Designing a minibinder for a Pseudomonas PASTA domain-containing protein

The target is a PASTA domain-containing protein from Pseudomonas.

Target sequence, possibly a single domain of the protein: MRKLRSIETVGLSVQEILSEFNERAGEFGVTEENLVSVNVTPPSNPIKILDGDKTKDARVQVTIIYWSDR

Starting sequence of the 78-residue minibinder: SVPLSDKARDIVYSIADMVISFAEEARDLADSRQAFLDKLEADLRTMFTRRLPVHGVNLTPEEIEIVAKEIVELYKNQ

All structures and binding effects described here are computed predictions, and none has been measured.

The first variant carries p.Ile11Tyr in helix 1 of the binder, where Ile11 only grazes target Leu12. Predicted binding is much weaker than for the starting design. The variant cannot be placed reliably on the target, so its contacts are unknown. A tyrosine ring may be too bulky for this position.

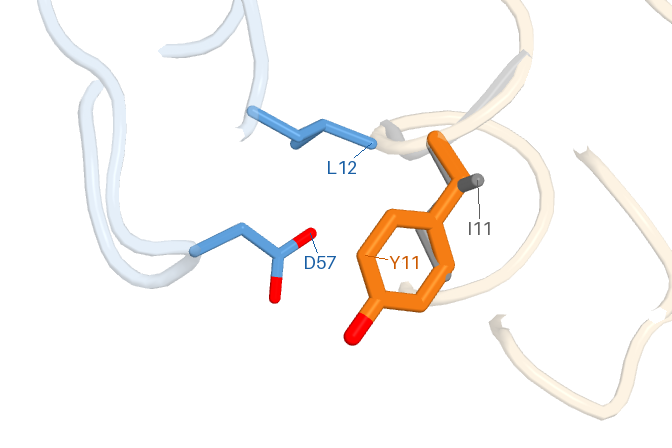
Binder mutation p.Ile11Tyr near target Leu12 and Asp57, with the old side chain in gray, the new one in orange and target residues in blue. Each close-up shows one of several predicted models, with close polar atoms joined by dashes; the text counts only contacts that most of the models share.

Again from the starting design, p.Asp43Leu replaces a helix 2 aspartate that forms a salt bridge with target Arg24. The modelled interface deteriorates sharply, and no dependable arrangement of the complex emerges. Leucine may be unwelcome beside a charged arginine, or it may disturb the binder itself; the missing salt bridge need not be the cause.

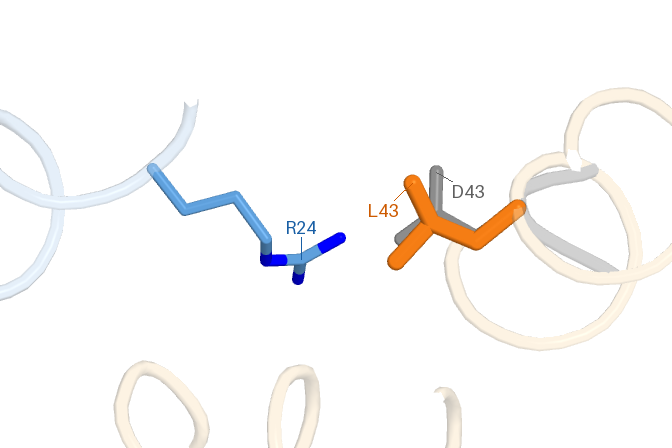
Binder mutation p.Asp43Leu beside target Arg24.

The mutation p.Ala26Leu enlarges a helix 1 residue that rests against target Phe28. Predicted binding is essentially unchanged, and alanine is retained. Leu26 touches target Glu27 as well as Phe28. Elsewhere, binder Arg50 gains a salt bridge with target Glu20, while binder Phe22 loses contact with target Arg24. There appears to be room for leucine, but no net benefit.

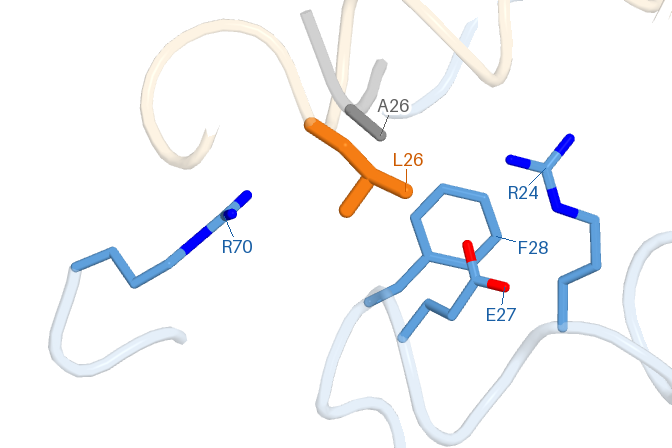
Binder mutation p.Ala26Leu among target Arg24, Glu27, Phe28 and Arg70.

The next variant combines p.Ile11Tyr, at the edge of target Leu12, with p.Tyr75Gln, at a helix 3 position that has no lasting contact with the target. It is predicted to bind far worse than the starting design, and its position on the target is uncertain. Since p.Ile11Tyr alone causes a large loss, the result shows only that p.Tyr75Gln does not rescue it.

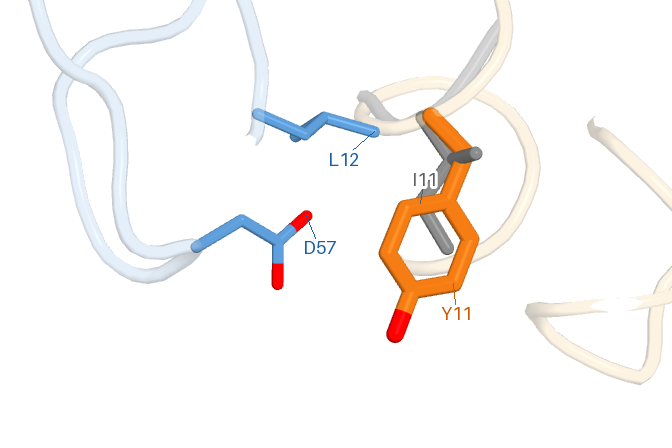
Binder mutation p.Ile11Tyr from the paired variant, with target Leu12 and Asp57.

In helix 1, p.Asp17Glu lengthens an acidic side chain that forms a salt bridge with target Arg59. The modelled interface improves, making this the best design so far. Glu17 keeps the bridge and also lies against target Val10, although binder Arg51 loses its salt bridge with target Glu16. The extra methylene group probably supplies reach and a little nonpolar surface without sacrificing the charge.

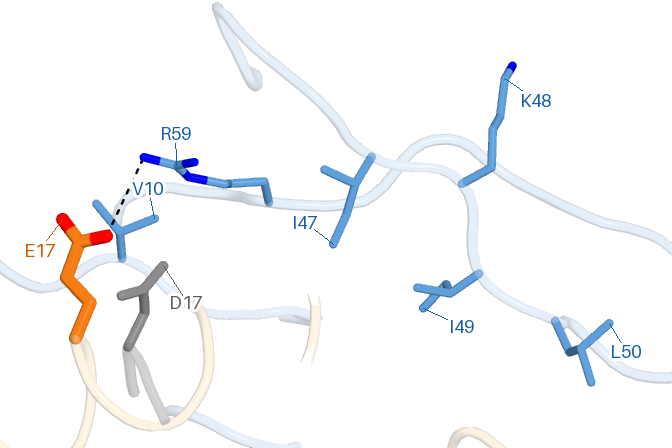
Binder mutation p.Asp17Glu with nearby target residues, including Val10, Ile47 and Arg59.

With Glu17 carried forward, p.Glu25Ser shortens another helix 1 residue. Binder Glu25 forms salt bridges with target Arg5 and Arg70, hydrogen bonds to Tyr66, and lies against Ile7 and Phe28. Predicted binding becomes much weaker. The binder shifts, and Ser25 touches target Ile7 and hydrogen bonds to the backbone of target Glu8. Serine has neither the charge nor the length of glutamate, and new contacts elsewhere, such as binder Tyr13 with target Leu50, apparently cannot compensate.

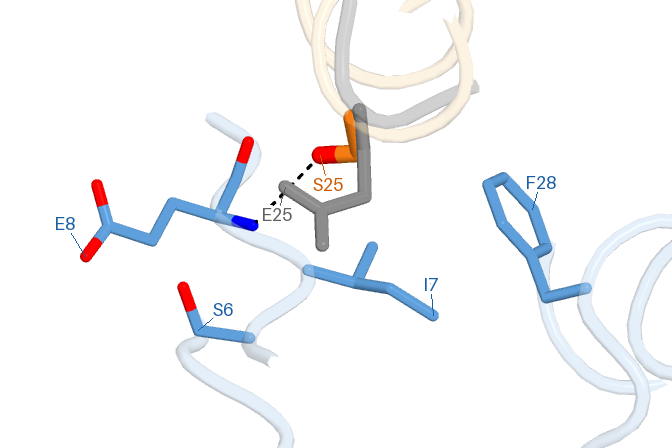
Binder mutation p.Glu25Ser near target Ser6, Ile7, Glu8 and Phe28.

In helix 2, p.Met47Val replaces a methionine that leans on target Glu20. Predicted binding is stronger, and Val47 joins Glu17 in the best design so far. Valine still touches Glu20, and binder Arg51 regains its salt bridge with target Glu16. Around target Arg24, binder Asp43 loses its bridge, and binder Arg50 replaces Lys39 as a nearby positive charge. The compact side chain may let its neighbours settle more favorably, though these mixed changes give no clear explanation.

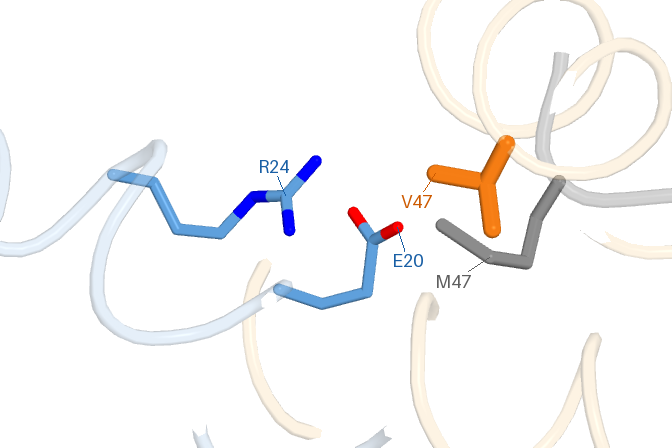
Binder mutation p.Met47Val beside target Glu20 and Arg24.

One turn along the helix, p.Arg50Val removes an arginine that now pairs with target Glu20 while sitting close to the like charge of target Arg24. The variant is predicted to bind far worse than the best design so far and adopts no reliable bound position. Attraction to the glutamate probably outweighs repulsion from the arginine, and a short, uncharged valine cannot supply it.

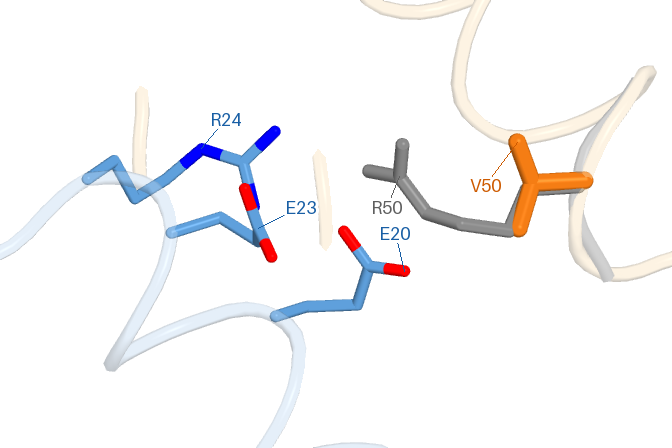
Binder mutation p.Arg50Val with target Glu20, Glu23 and Arg24.

The helix 1 mutations p.Ala26Phe and p.Asp28Glu come together. Binder Ala26 touches target Phe28, and binder Asp28 forms a salt bridge with target Arg70. The modelled interface deteriorates greatly. Phe26 reaches target Ile7, Phe28 and Arg70, but Glu28 finds no stable partner, and binder Phe22 loses contact with target Glu20 and Arg24. The added ring may wedge the surfaces apart, or the longer acid may miss Arg70; the two effects cannot be separated here.

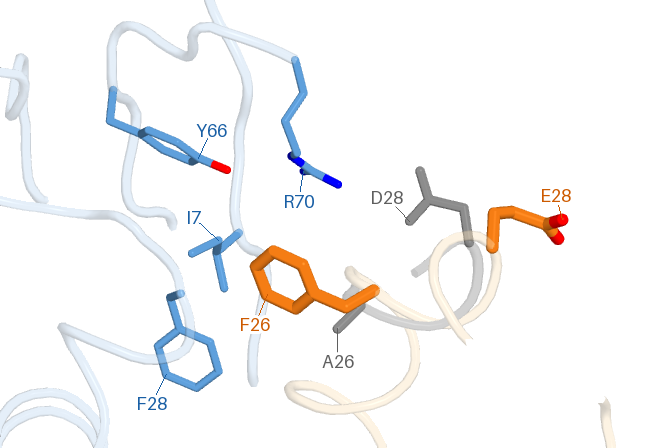
Binder mutations p.Ala26Phe and p.Asp28Glu near target Ile7, Phe28, Tyr66 and Arg70.

Another helix 1 pair is p.Ser14Thr and p.Ser21His. Binder Ser14 touches target Leu12, while binder Ser21 hydrogen bonds to target Thr9 and the backbone of Glu8. This variant is predicted to bind better, and both mutations enter the best design so far. Thr14 contacts target Gly11 and Arg59 in addition to Leu12, and His21 preserves the serine's hydrogen bonds, although the salt bridge from binder Arg51 to target Glu16 is lost again. Threonine's methyl group plausibly fills a small gap, but neither mutation is tested alone, so the credit belongs to the pair.

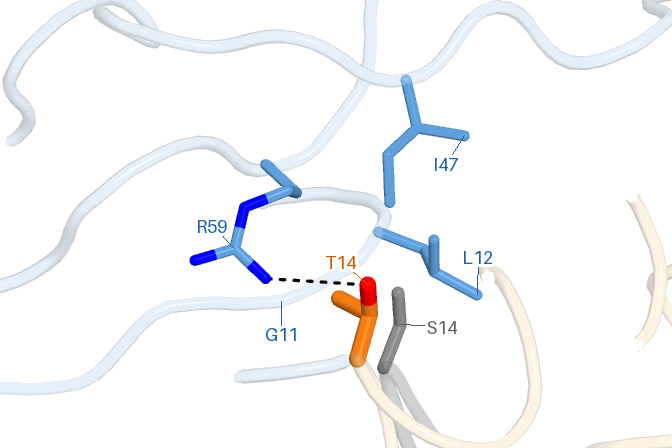
Binder mutation p.Ser14Thr among target Gly11, Leu12, Ile47 and Arg59.

On this background, p.Glu25Lys is combined with p.Arg50Ala. Binder Glu25 pairs with target Arg5 and Arg70, and binder Arg50 with target Glu20. Predicted binding is far weaker, with no trustworthy model of the complex. Lysine would bring a positive charge toward the target's arginines, and alanine cannot form a salt bridge. Either could be damaging, in keeping with the earlier single mutations at these positions.

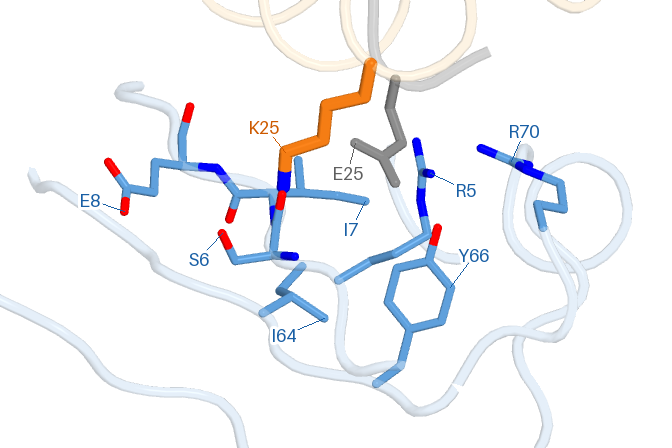
Binder mutation p.Glu25Lys with surrounding target residues, including Arg5, Ile7, Tyr66 and Arg70.

The mutation p.Ile11Trp returns to binder Ile11, which in the best design so far sits against target Leu12. The modelled interface deteriorates markedly. Trp11 still touches Leu12, and binder Tyr13 and Ile71 now meet target Leu50. However, binder Thr14 parts from target Gly11, binder Ile15 leaves Leu12, and binder His21 loses its hydrogen bond to target Thr9. Together with the tyrosine result, this suggests that a large ring at position 11 disturbs the seating of helix 1.

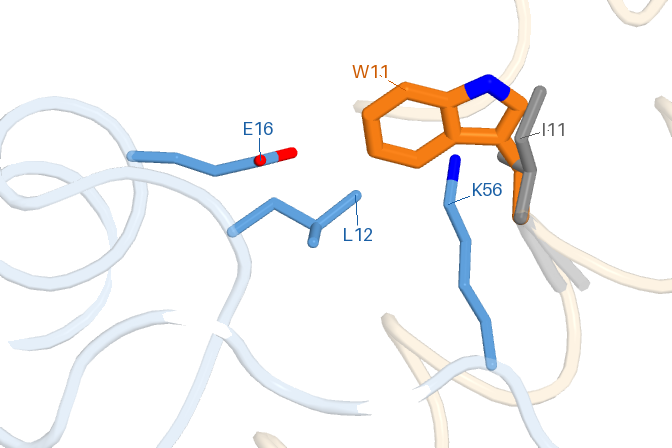
Binder mutation p.Ile11Trp near target Leu12, Glu16 and Lys56.

The next variant carries p.Phe22Tyr and p.Glu25Ile. Binder Phe22 nestles among target Ile7, Thr9, Glu20, Phe21, Arg24 and Phe28, where a strand meets a helix, while binder Glu25 engages target Arg5, Tyr66 and Arg70. The result is much weaker predicted binding. Tyr22 keeps the ring's contacts and adds a hydrogen bond to the backbone of target Ile17. Ile25 retains only target Ile7 and Phe28, and binder Asp28 loses its bridge to Arg70. Lost polar contacts are a plausible cause, but a cost from burying the tyrosine hydroxyl cannot be excluded.

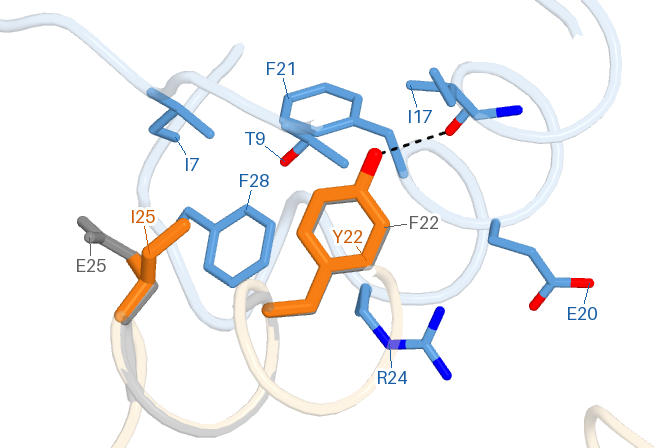
Binder mutations p.Phe22Tyr and p.Glu25Ile with target residues including Ile7, Ile17, Phe21 and Phe28.

The mutations p.Asp28Trp and p.Val47Lys alter both contacting helices, where binder Asp28 pairs with target Arg70 and binder Val47 touches target Glu20. Together they are predicted to make binding far worse, and the binder's placement is unresolved. Tryptophan gives up a complementary charge, and lysine might be repelled by target Arg24, but the share of each is unknown.

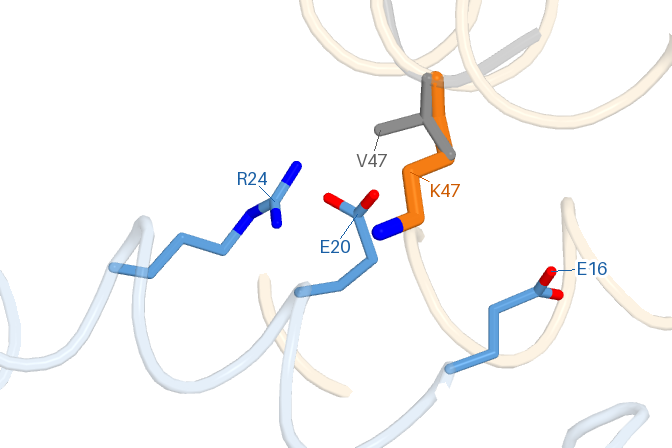
Binder mutation p.Val47Lys near target Glu16, Glu20 and Arg24.

In helix 2, p.Arg50Asn and p.Arg51Gln exchange adjacent arginines for neutral amides. Both arginines form salt bridges with target Glu20, and Arg51 also touches target Glu16 and hydrogen bonds to target Ser19. Predicted binding weakens greatly, leaving no convincing bound arrangement. This acidic face of the target helix seems to need positive charge, for which shorter polar side chains are a poor substitute.

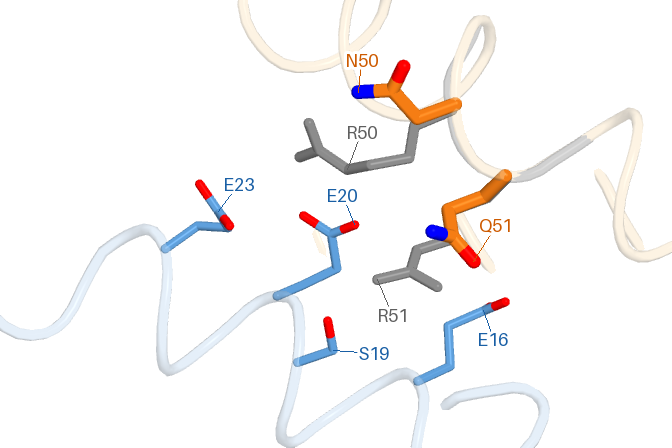
Binder mutations p.Arg50Asn and p.Arg51Gln with target Glu16, Ser19, Glu20 and Glu23.

Near the start of helix 1, p.Lys7Glu reverses the charge of a residue that touches target Ile49. The variant is predicted to bind about as well as the best design so far, which keeps its lysine. Glu7 makes no persistent target contact, while binder Arg51 recovers its salt bridge with target Glu16. The contact with Ile49 probably contributes little, or its loss is offset.

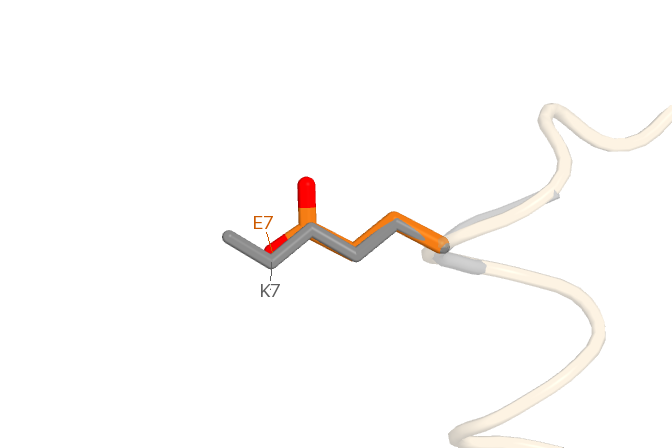
Close-up of binder mutation p.Lys7Glu.

In the middle of helix 1, p.Met18Gln replaces a methionine lying against target Ile17 and Glu20. The modelled interface deteriorates severely, and new contacts cannot be assigned with confidence. Glutamine is similar in length to methionine, so the likely problem is its polar amide, which would have to shed water to sit against isoleucine.

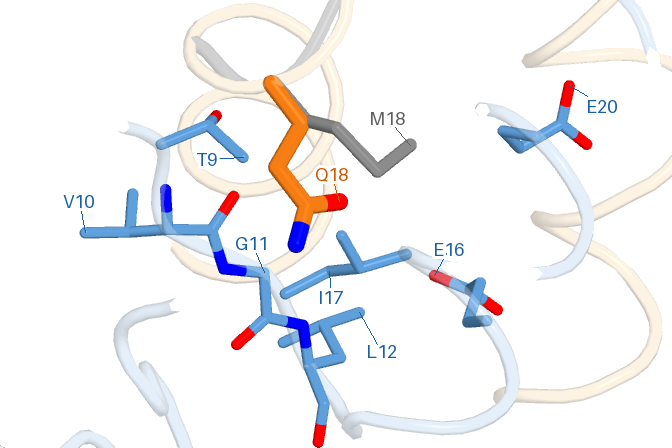
Binder mutation p.Met18Gln with nearby target residues, including Leu12, Ile17 and Glu20.

A turn further on, p.Phe22Pro replaces the ring lodged between the target's strand and helix. This variant is predicted to bind much worse. Pro22 touches target Ile7, Thr9 and Phe28 but no longer reaches Glu20, Phe21 or Arg24. Binder His21 also loses its hydrogen bond to Thr9, and binder Glu25 its contact with Phe28. Proline probably leaves the site underfilled and, lacking a backbone amide hydrogen, may distort helix 1.

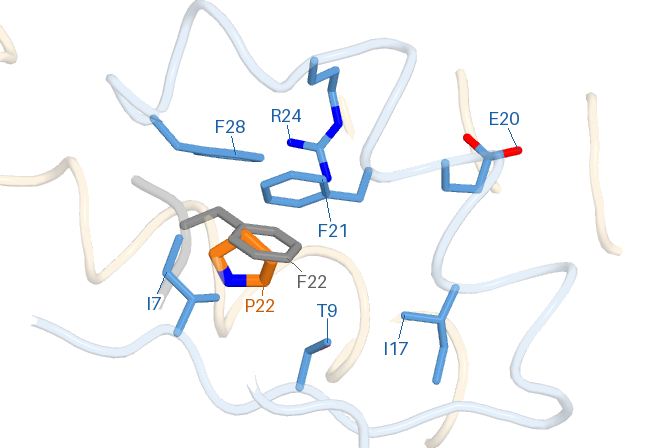
Binder mutation p.Phe22Pro among target residues including Ile7, Thr9, Phe21 and Phe28.

The best design overall carries p.Ser14Thr, p.Asp17Glu, p.Ser21His and p.Met47Val. Its predicted binding is much stronger than that of the starting design, and its interface is modelled with confidence.

Final sequence: SVPLSDKARDIVYTIAEMVIHFAEEARDLADSRQAFLDKLEADLRTVFTRRLPVHGVNLTPEEIEIVAKEIVELYKNQ

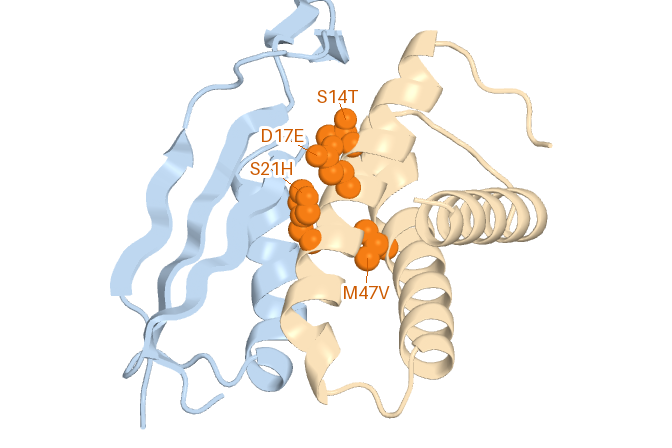
The whole final complex, with the target in pale blue, the binder in pale orange and side chains that differ from the start as orange spheres.

For this target, the predictions favor a binder with a nonpolar stripe along helix 1, flanked by complementary charges. The stripe uses Ile11 and Ile15 against target Leu12, Met18 against target Ile17, and the ring of Phe22 among target Ile7, Phe21 and Phe28. Beside it, binder Thr14 and His21 are favored as a pair, offering close packing and hydrogen bonds to the target strand. Acidic side chains suit the target's arginines: binder Glu17 for Arg59, Glu25 for Arg5 and Arg70, and Asp28 for Arg70. On helix 2, the predictions favor a compact Val47 and the long, positive Arg50 and Arg51 facing target Glu20.

Binder position 7 tolerates glutamate and position 26 tolerates leucine, without predicted gain. The changes to avoid are large aromatic rings at position 11, a polar amide at 18, proline at 22, and loss of the charge at 25 or 50. Phenylalanine at 26, glutamate or tryptophan at 28, and lysine at 47 also call for caution, although they are disfavored only as parts of paired mutations.